# A minibinder for the Suppressor of fused domain protein

The target is the Suppressor of fused domain protein from a Myxococcales bacterium.

Target sequence: MIGPGYARAIVEHYATAWSAQVQRLPSGEGPVHQLGPEFGIVECGRALGVRAFATVCMSQPGDASRVELHLLTREPGDSVAARMAELLTAVAHYHRTGNLLGLGHTVNFGEPWLPGSRCTHGLISLPYLDGPKLEWLDAQDVRCLWLIPIAKEELAFKRSYGLEALEVRFEETSFDYLDPLRAPVV

Starting binder: MSDMPYGSDPNSFLNRYLRGEVEIEADIPKLTDEEVLREYERQGRRLPLSDEEILEDFYKHLNR

A model of the two together, with the target as the first chain:
Amino acid sequence: MIGPGYARAIVEHYATAWSAQVQRLPSGEGPVHQLGPEFGIVECGRALGVRAFATVCMSQPGDASRVELHLLTREPGDSVAARMAELLTAVAHYHRTGNLLGLGHTVNFGEPWLPGSRCTHGLISLPYLDGPKLEWLDAQDVRCLWLIPIAKEELAFKRSYGLEALEVRFEETSFDYLDPLRAPVV
Amino acid sequence: MSDMPYGSDPNSFLNRYLRGEVEIEADIPKLTDEEVLREYERQGRRLPLSDEEILEDFYKHLNR
């Protein structure tokens, strides 16, 4: 069982890394508690209208590799917050049920991130925008990774040419990593 | 701001997933330890780094 000390530590880590207050999103009963009483999703309002959503206690003591996930968007509204929290919670549940996820892995949600989005997948990547200050919670050896919305065409490209090639395409096209409604880069 | 607890809608993606009505598929390629370390190093070079951070990364690779 994860004690409240770790949950507080990871929330404080996010607040420090993003230089802003972090708030837990309210969750419904029942299925969410399958991940434990301390599990949750937090939101942080970064500058320039960027919203960050991150897991609390996806990682547990004793994990061979301790991972938490976050995602970023500029899309406003409470329904977006609920959707982002649902996506992160589902990925956390998938991770905890013996399907361990890590850097460079992708997940297929089987549906768009948001209505009208071409992005039906997520790529687990280094937090390029926030850097090592977010990436590592040193005291608990926890790695905070970024879940990036990608399209199935981008996954196919990654399988054919590798992750590095896909990341070059992201940079060449000035892709909007904050917009799950973006067009694919390939 | 309205009070919309996530996961309270029984037809939401999360609840459909938890009931087994939809599945998440993952692409989890096997990487060797060397490939993991190399990818970390490659991605570390793509992050904005201070001069101090660049020097620290350089000295990590000198095997002193």
């Amino acid at each position: 069982m994860i004690g409240p000390g770790y949950a507080r530590a990871i929330v404080e880590h996010y607040a420090t890394a993003w230089s802003a207050q972090v708030q837990r999103l309210p969750s419904g009963e029942g299925p969410v508690h399958q991940l434990g009483p301390e599990f949750g999703i937090v939101e942080c309002g970064r500058a320039l209208g960027v919203r960050a959503f991150a897991t609390v206690c996806m990682s547990q003591p004793g994990d061979a590799s301790r991972v938490e996930l976050h995602l970023l968007t500029r899309e406003p509204g409470d329904s977006v917050a609920a959707r982002m929290a649902e996506l992160l919670t589902a990925v956390a549940h998938y991770h905890r049920t013996g399907n361990l996820l890590g850097l460079g892995h992708t997940v297929n949600f089987g549906e768009p991130w948001l209505p009208g989005s071409r992005c039906t997948h997520g790529l687990i990547s280094l937090p390029y925008l926030d850097g090592p200050k977010l990436e590592w919670l040193d005291a608990q050896d926890v790695r905070c990774l970024w879940l990036i919305p990608i399209a199935k065409e981008e996954l196919a490209f990654k399988r054919s040419y590798g992750l590095e090639a896909l990341e070059v395409r992201f940079e060449e096209t000035s892709f909007d990593y904050l917009d799950p409604l973006r067009a694919p880069v390939v | 701001m309205s009070d919309m607890p996530y996961g309270s809608d029984p037809n939401s993606f999360l609840n459909r997933y938890l009931r087994g009505e939809v599945e998440i598929e993952a692409d989890i390629p096997k990487l060797t330890d060397e490939e993991v370390l190399r990818e970390y190093e490659r991605q570390g070079r793509r992050l904005p780094l201070s001069d101090e951070e660049i020097l620290e990364d350089f000295y990590k690779h000198l095997n002193r």

All structures and binding effects described here are computed, not measured.

## The amino-terminal loop and the first two helices

The first trial makes S2D and Y17E in the binder, and the complex is predicted to form less readily. Position 2 only grazes target Asp78 either way. Glu17 keeps the tyrosine's contacts with target Ala90 and His93 but loses its hydrogen bond to the Tyr94 backbone, perhaps for lack of reach. The starting design remains the current lead.

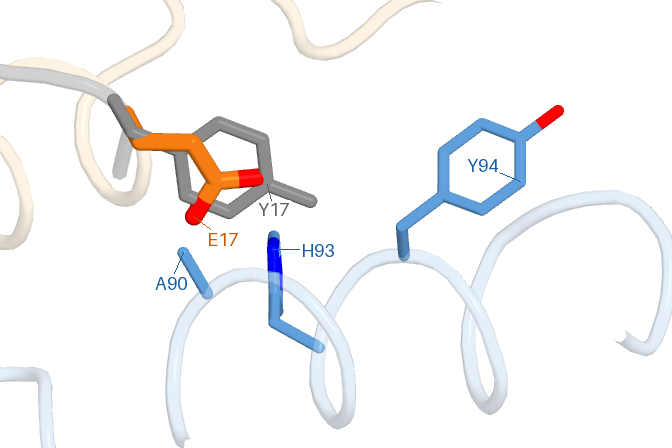
Y17E beside target Ala90, His93 and Tyr94, with the old side chain gray, the new one orange and target residues blue. Here and below, any dashes link polar atoms that lie close in one sampled model; some don't hold up in repeat predictions, and the text doesn't count them.

The pair M4F and E39A is predicted to enhance affinity greatly, and becomes the current lead. Where Met4 merely brushes target Pro26, Phe4 settles against Leu25, Pro26, Asp78, Ala81 and Ala82, a largely nonpolar patch suited to a ring. In the second helix, Ala39 sheds a charge and makes little contact. The ring is a plausible contributor, but this trial cannot separate the substitutions.

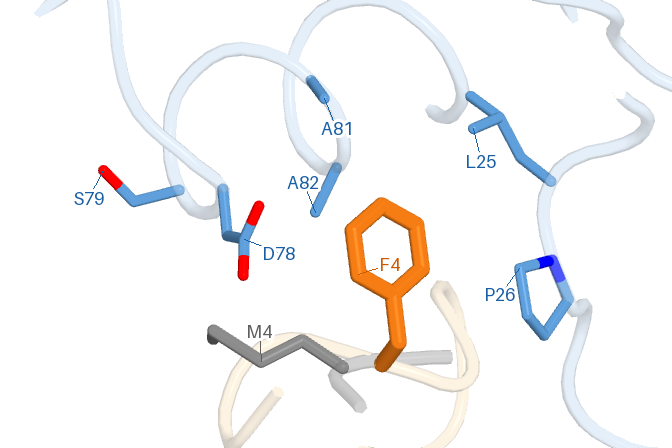
M4F with target Leu25, Pro26, Asp78, Ala81 and Ala82.

Checked in silico, F4H with A39Y looks like a large downgrade. The smaller, more polar His4 retains only a glancing contact with target Ala82. Tyr39 gains packing against target Leu103, Leu126, Leu163 and Glu167 and a hydrogen bond to Ser125, but these gains do not rescue the pair.

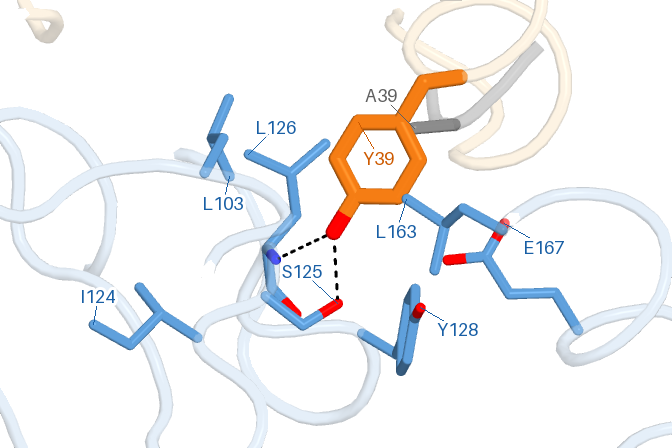
A39Y with target Leu103, Ser125, Leu126, Leu163 and Glu167.

## The central loop and the helices around it

The next trial evaluates R16K with L31K, and the modelled binder is far looser than the current lead. Lys16 does not reproduce the arginine's salt bridge to target Glu111, and Lys31 gives up the leucine's nonpolar contacts with target Leu103 and Leu163. The binder also shifts on the target. Either loss could be responsible.

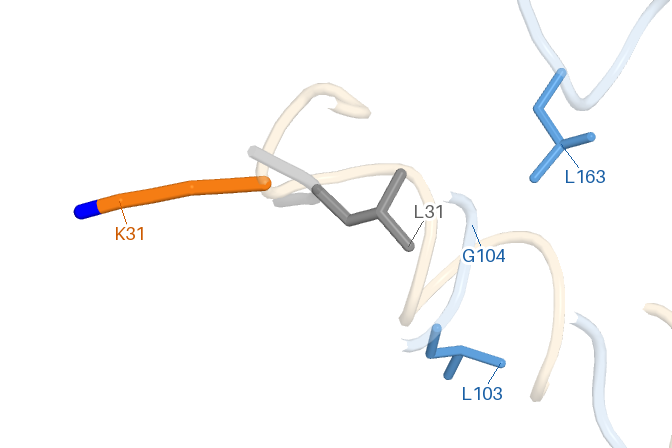
L31K with target Leu103, Gly104 and Leu163.

The binder with L31A and K60Y is a much weaker predicted hit than the current lead. Ala31 appears too short to reach the same target leucines. In the third helix, Tyr60 loses the lysine's contact with target Trp136 and, being neutral, its salt bridge to Asp138. Both replacements of Leu31 suggest a need for hydrophobic bulk, though neither is tested alone.

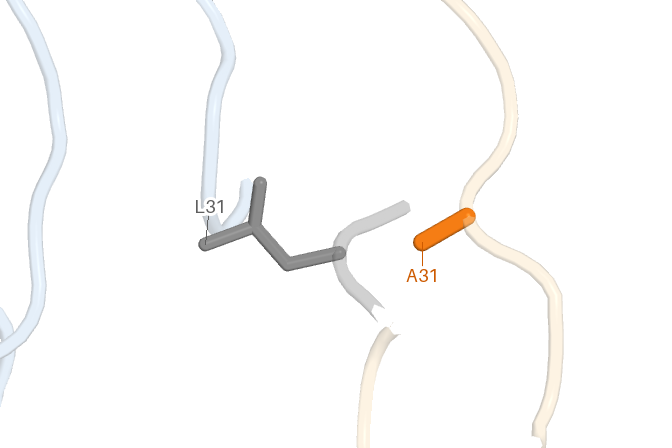
L31A, with the old binder laid onto the new pose and no target residue near enough to draw.

## The second helix and the strand

Upon S8P and R42K, the complex is predicted to form far less readily. Beforehand, binder Ser8 skims target Gly28, while Arg42 lies against target Glu164, Glu167 and Glu171 and pairs with the charge of Glu167. The variant cannot be placed reliably on the target, so its contacts offer no explanation.

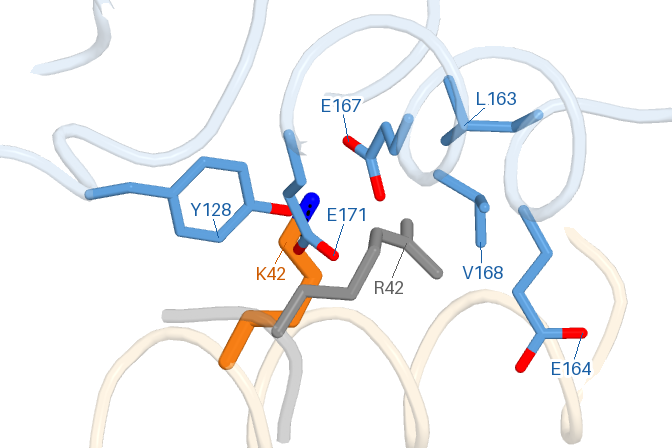
R42K, made alongside S8P, with target Glu164, Glu167 and Glu171.

A39E with D57S is computed to reduce affinity sharply. Glu39 forms a hydrogen bond to target His105, and Ser57 escapes the like charge of target Glu135 but loses contact with Pro132. The binder moves, separating its Pro29 from target His105 and its Leu31 from target Leu103. That displacement may outweigh the local gains.

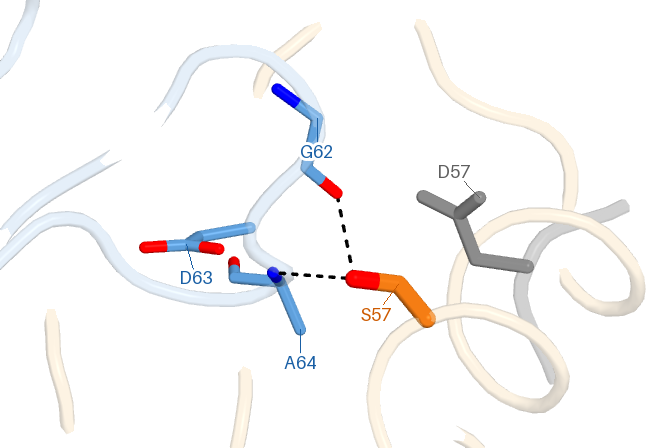
D57S near target Gly62, Asp63 and Ala64, with the old binder laid onto the new pose.

Modelled alone, D27L looks like a major downgrade. This strand position keeps its backbone hydrogen bond to target Thr106, but trades a salt bridge with Arg159 for packing against Leu155 and Arg159. Pairing with the arginine's charge seems to be worth more here than added nonpolar contact.

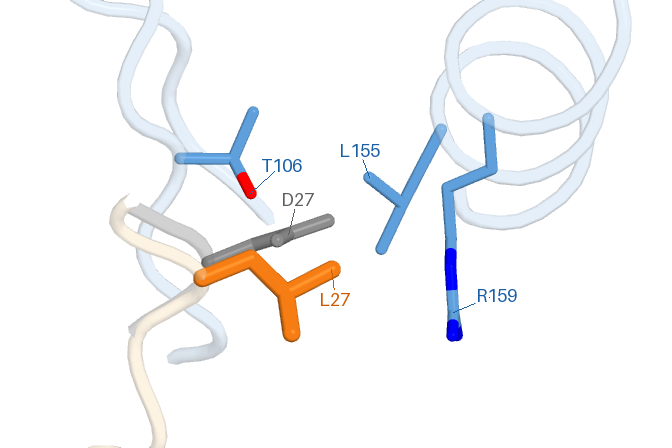
D27L with target Thr106, Leu155 and Arg159.

R42K is now evaluated by itself, and the result is a far looser predicted binder than the current lead. Lys42 keeps the salt bridge to target Glu167, but rests on Tyr128 instead of lying along Glu164, Glu167 and Glu171. Binder Pro29 and Tyr40 also lose hydrogen bonds. Arginine's broad guanidinium group apparently supplies something that charge alone does not.

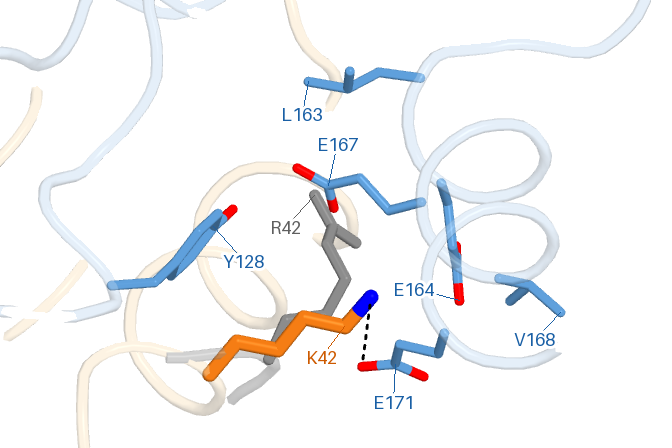
R42K alone, with target Tyr128, Glu164, Glu167 and Glu171.

The binder with Q43R is predicted to be a weaker hit than the current lead. Arg43 retains the glutamine's contacts with target Leu126 and Tyr128, reaches Gly131 and forms a salt bridge to Glu135. Meanwhile binder Tyr40 loses its packing against that glutamate, so the new interaction may come at a neighbour's expense.

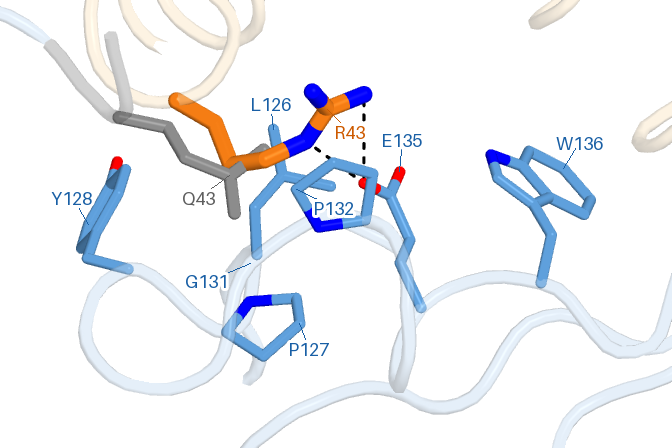
Q43R with target Leu126, Tyr128, Gly131 and Glu135.

## The chain ends and the loops flanking the strand

With D3L and K60R, the modelled complex forms less readily. Binder Asp3 sits against target Asp78 and Ser79 and hydrogen-bonds to the Ser79 backbone. Leucine's side chain cannot make that bond and finds no lasting contact. Arg60 preserves the lysine's interactions with target Trp136 and Asp138, making position 3 the likelier, though unproven, cause.

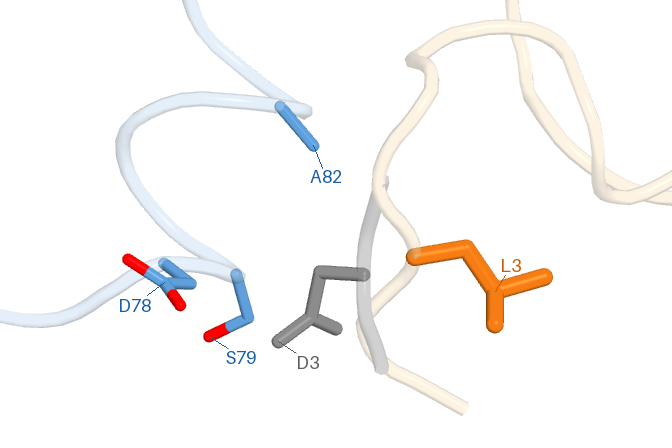
D3L with target Asp78, Ser79 and Ala82.

I28K is predicted to be an affinity-enhancing substitution, and joins M4F and E39A in the current lead. Ile28, just past the strand, touches target Asn99, Leu101 and His105. Lys28 stays against His105 and adds a hydrogen bond to the target's Leu100 backbone. A long, flexible donor may suit this target loop, even though binder Pro29 loses its hold on His105.

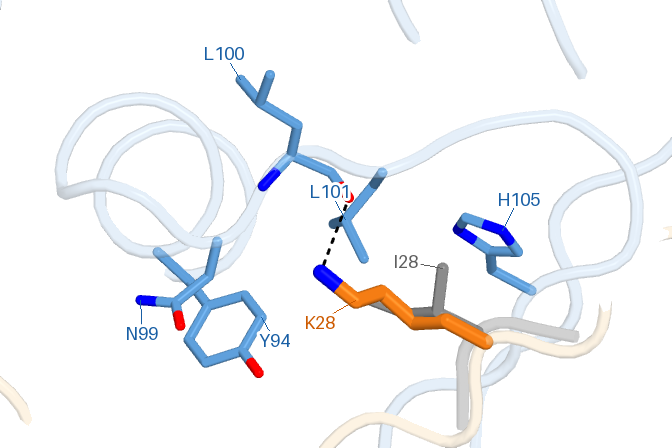
I28K with target Asn99, Leu100, Leu101 and His105.

In silico, I24V with L47R looks like a large step down. Ile24 lies against the target's hydrophobic Ala90, Tyr94, Val107 and Phe109, whereas valine, one carbon smaller, keeps only Tyr94. In the second helix, position 47 exchanges target Asp130 for Trp136. An underfilled hydrophobic patch is a plausible cause, but Arg47 may contribute.

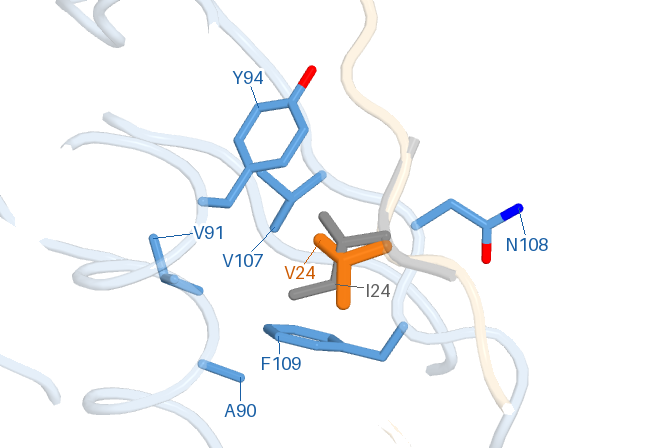
I24V with target Ala90, Tyr94, Val107 and Phe109.

## The helical faces and the amino-terminal loop

When L18M and R46K are evaluated together, the binder is expected to be looser than the current lead. Met18 keeps the leucine's contacts with target Pro31 and His93 and adds Gln34. Lys46 loses the arginine's packing against target Tyr128 and Leu129, again suggesting that side-chain shape matters when charge is conserved.

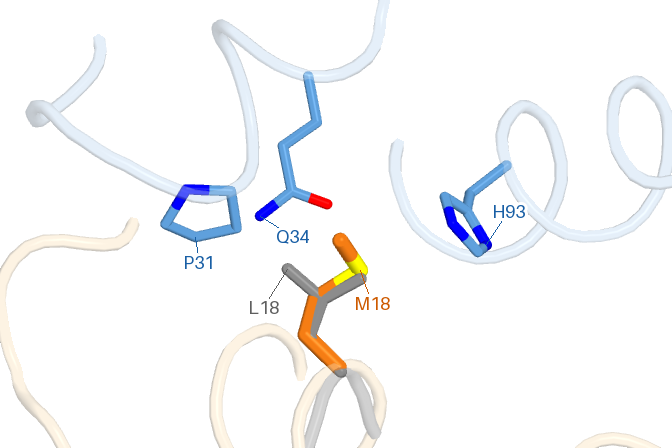
L18M with target Pro31, Gln34 and His93.

The binder with the reversion F4M is a weaker computed hit than the current lead. Met4 has no persistent hold on the patch around target Leu25 and Ala82, and neighbouring binder Asp3 loses packing against target Asp78 and Ser79. This single substitution shows that Phe4 contributes in its own right, probably because a rigid ring fills the patch and steadies the loop.

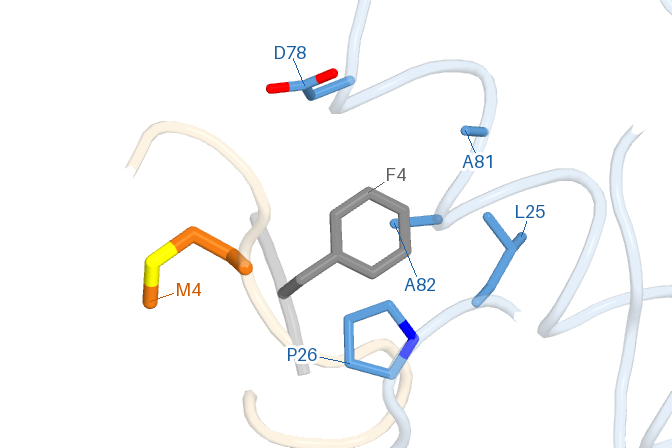
F4M with target Leu25, Pro26, Asp78, Ala81 and Ala82.

Upon Y17F and H61M, the complex is expected to form much less readily. Without the hydroxyl, Phe17 lacks the hydrogen bonds to target His93 and the Tyr94 backbone. Met61 exchanges the histidine's hydrogen bond to target Arg143 for packing against Val67, Arg143 and Leu145, and its backbone bonds to Ser65. The lost polar interactions at either site could explain the result.

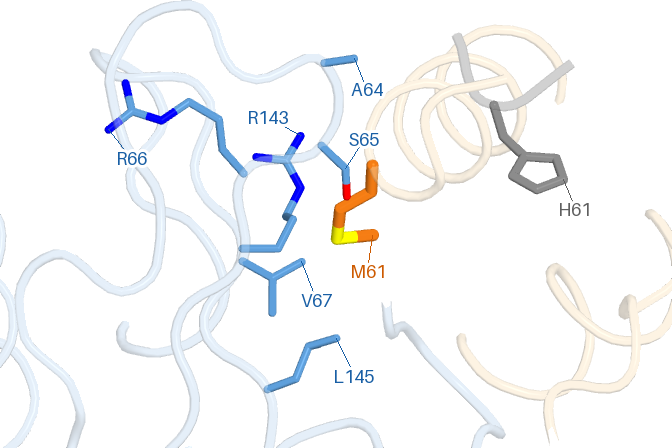
H61M near target Ser65, Val67, Arg143 and Leu145, with the old binder laid onto the new pose.

Y40L is predicted to be a strongly affinity-reducing substitution. From the second helix, Tyr40 rests against target Leu126 and Glu135 and hydrogen-bonds to Glu135 and Arg143. Leucine retains only the Leu126 contact. This mixed site seems to call for both a nonpolar body and a polar tip, which tyrosine provides.

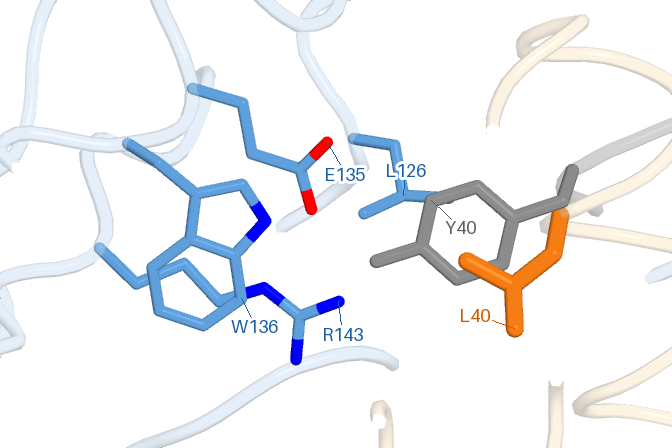
Y40L with target Leu126, Glu135 and Arg143.

Checked computationally, R45G looks like a severe downgrade. Glycine removes the salt bridge from binder Arg45 to target Glu171. It also tends to destabilize helices, which might explain why binder Lys60 and His61, farther along the chain, lose interactions with target Trp136 and Arg143.

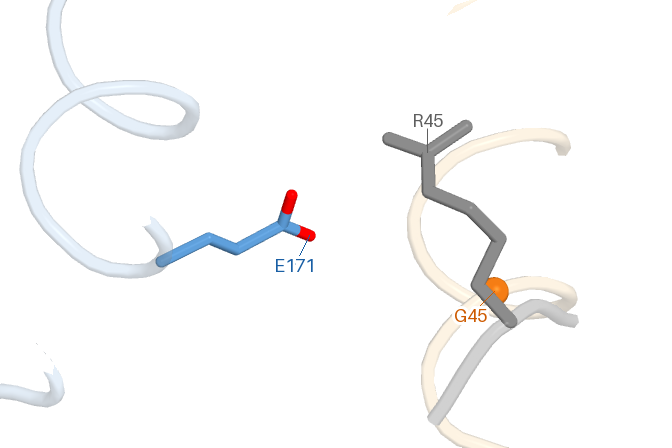
R45G with target Glu171.

## The whole interface

The best design carries M4F, E39A and I28K. It is predicted to bind far better than the starting design, and its interface is modelled with confidence.

Final binder: MSDFPYGSDPNSFLNRYLRGEVEIEADKPKLTDEEVLRAYERQGRRLPLSDEEILEDFYKHLNR

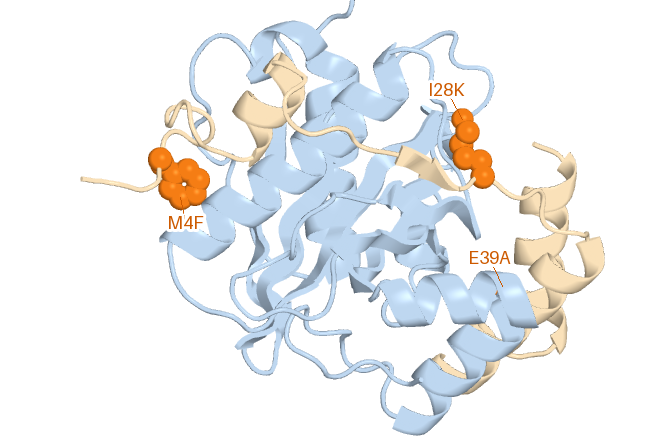
The final complex, with the target pale blue, the binder pale orange and side chains that differ from the start as orange spheres.

The predictions favor a binder that fills the target's nonpolar patches. The clearest case is Phe4 against target Leu25, Pro26, Ala81 and Ala82. Paired substitutions also support Ile24 near target Val107 and Phe109, Leu31 against target Leu103 and Leu163, and a small side chain at position 39.

Around these patches, they favor closely matched polar groups: Asp27 for target Arg159, Lys28 for the target's Leu100 backbone, Tyr40 for target Glu135 and Arg143, and Arg42 and Arg45 for the acidic target helix bearing Glu167 and Glu171. With less certainty, they support keeping binder Asp3 and Tyr17 for their hydrogen bonds to the target backbone.

They disfavor trading these polar interactions for hydrophobic contact, shrinking the nonpolar anchors, placing glycine at helical position 45, and treating lysine as interchangeable with arginine. Even a new salt bridge, as with Q43R, can accompany weaker predicted binding, so each gain needs weighing against the contacts lost around it.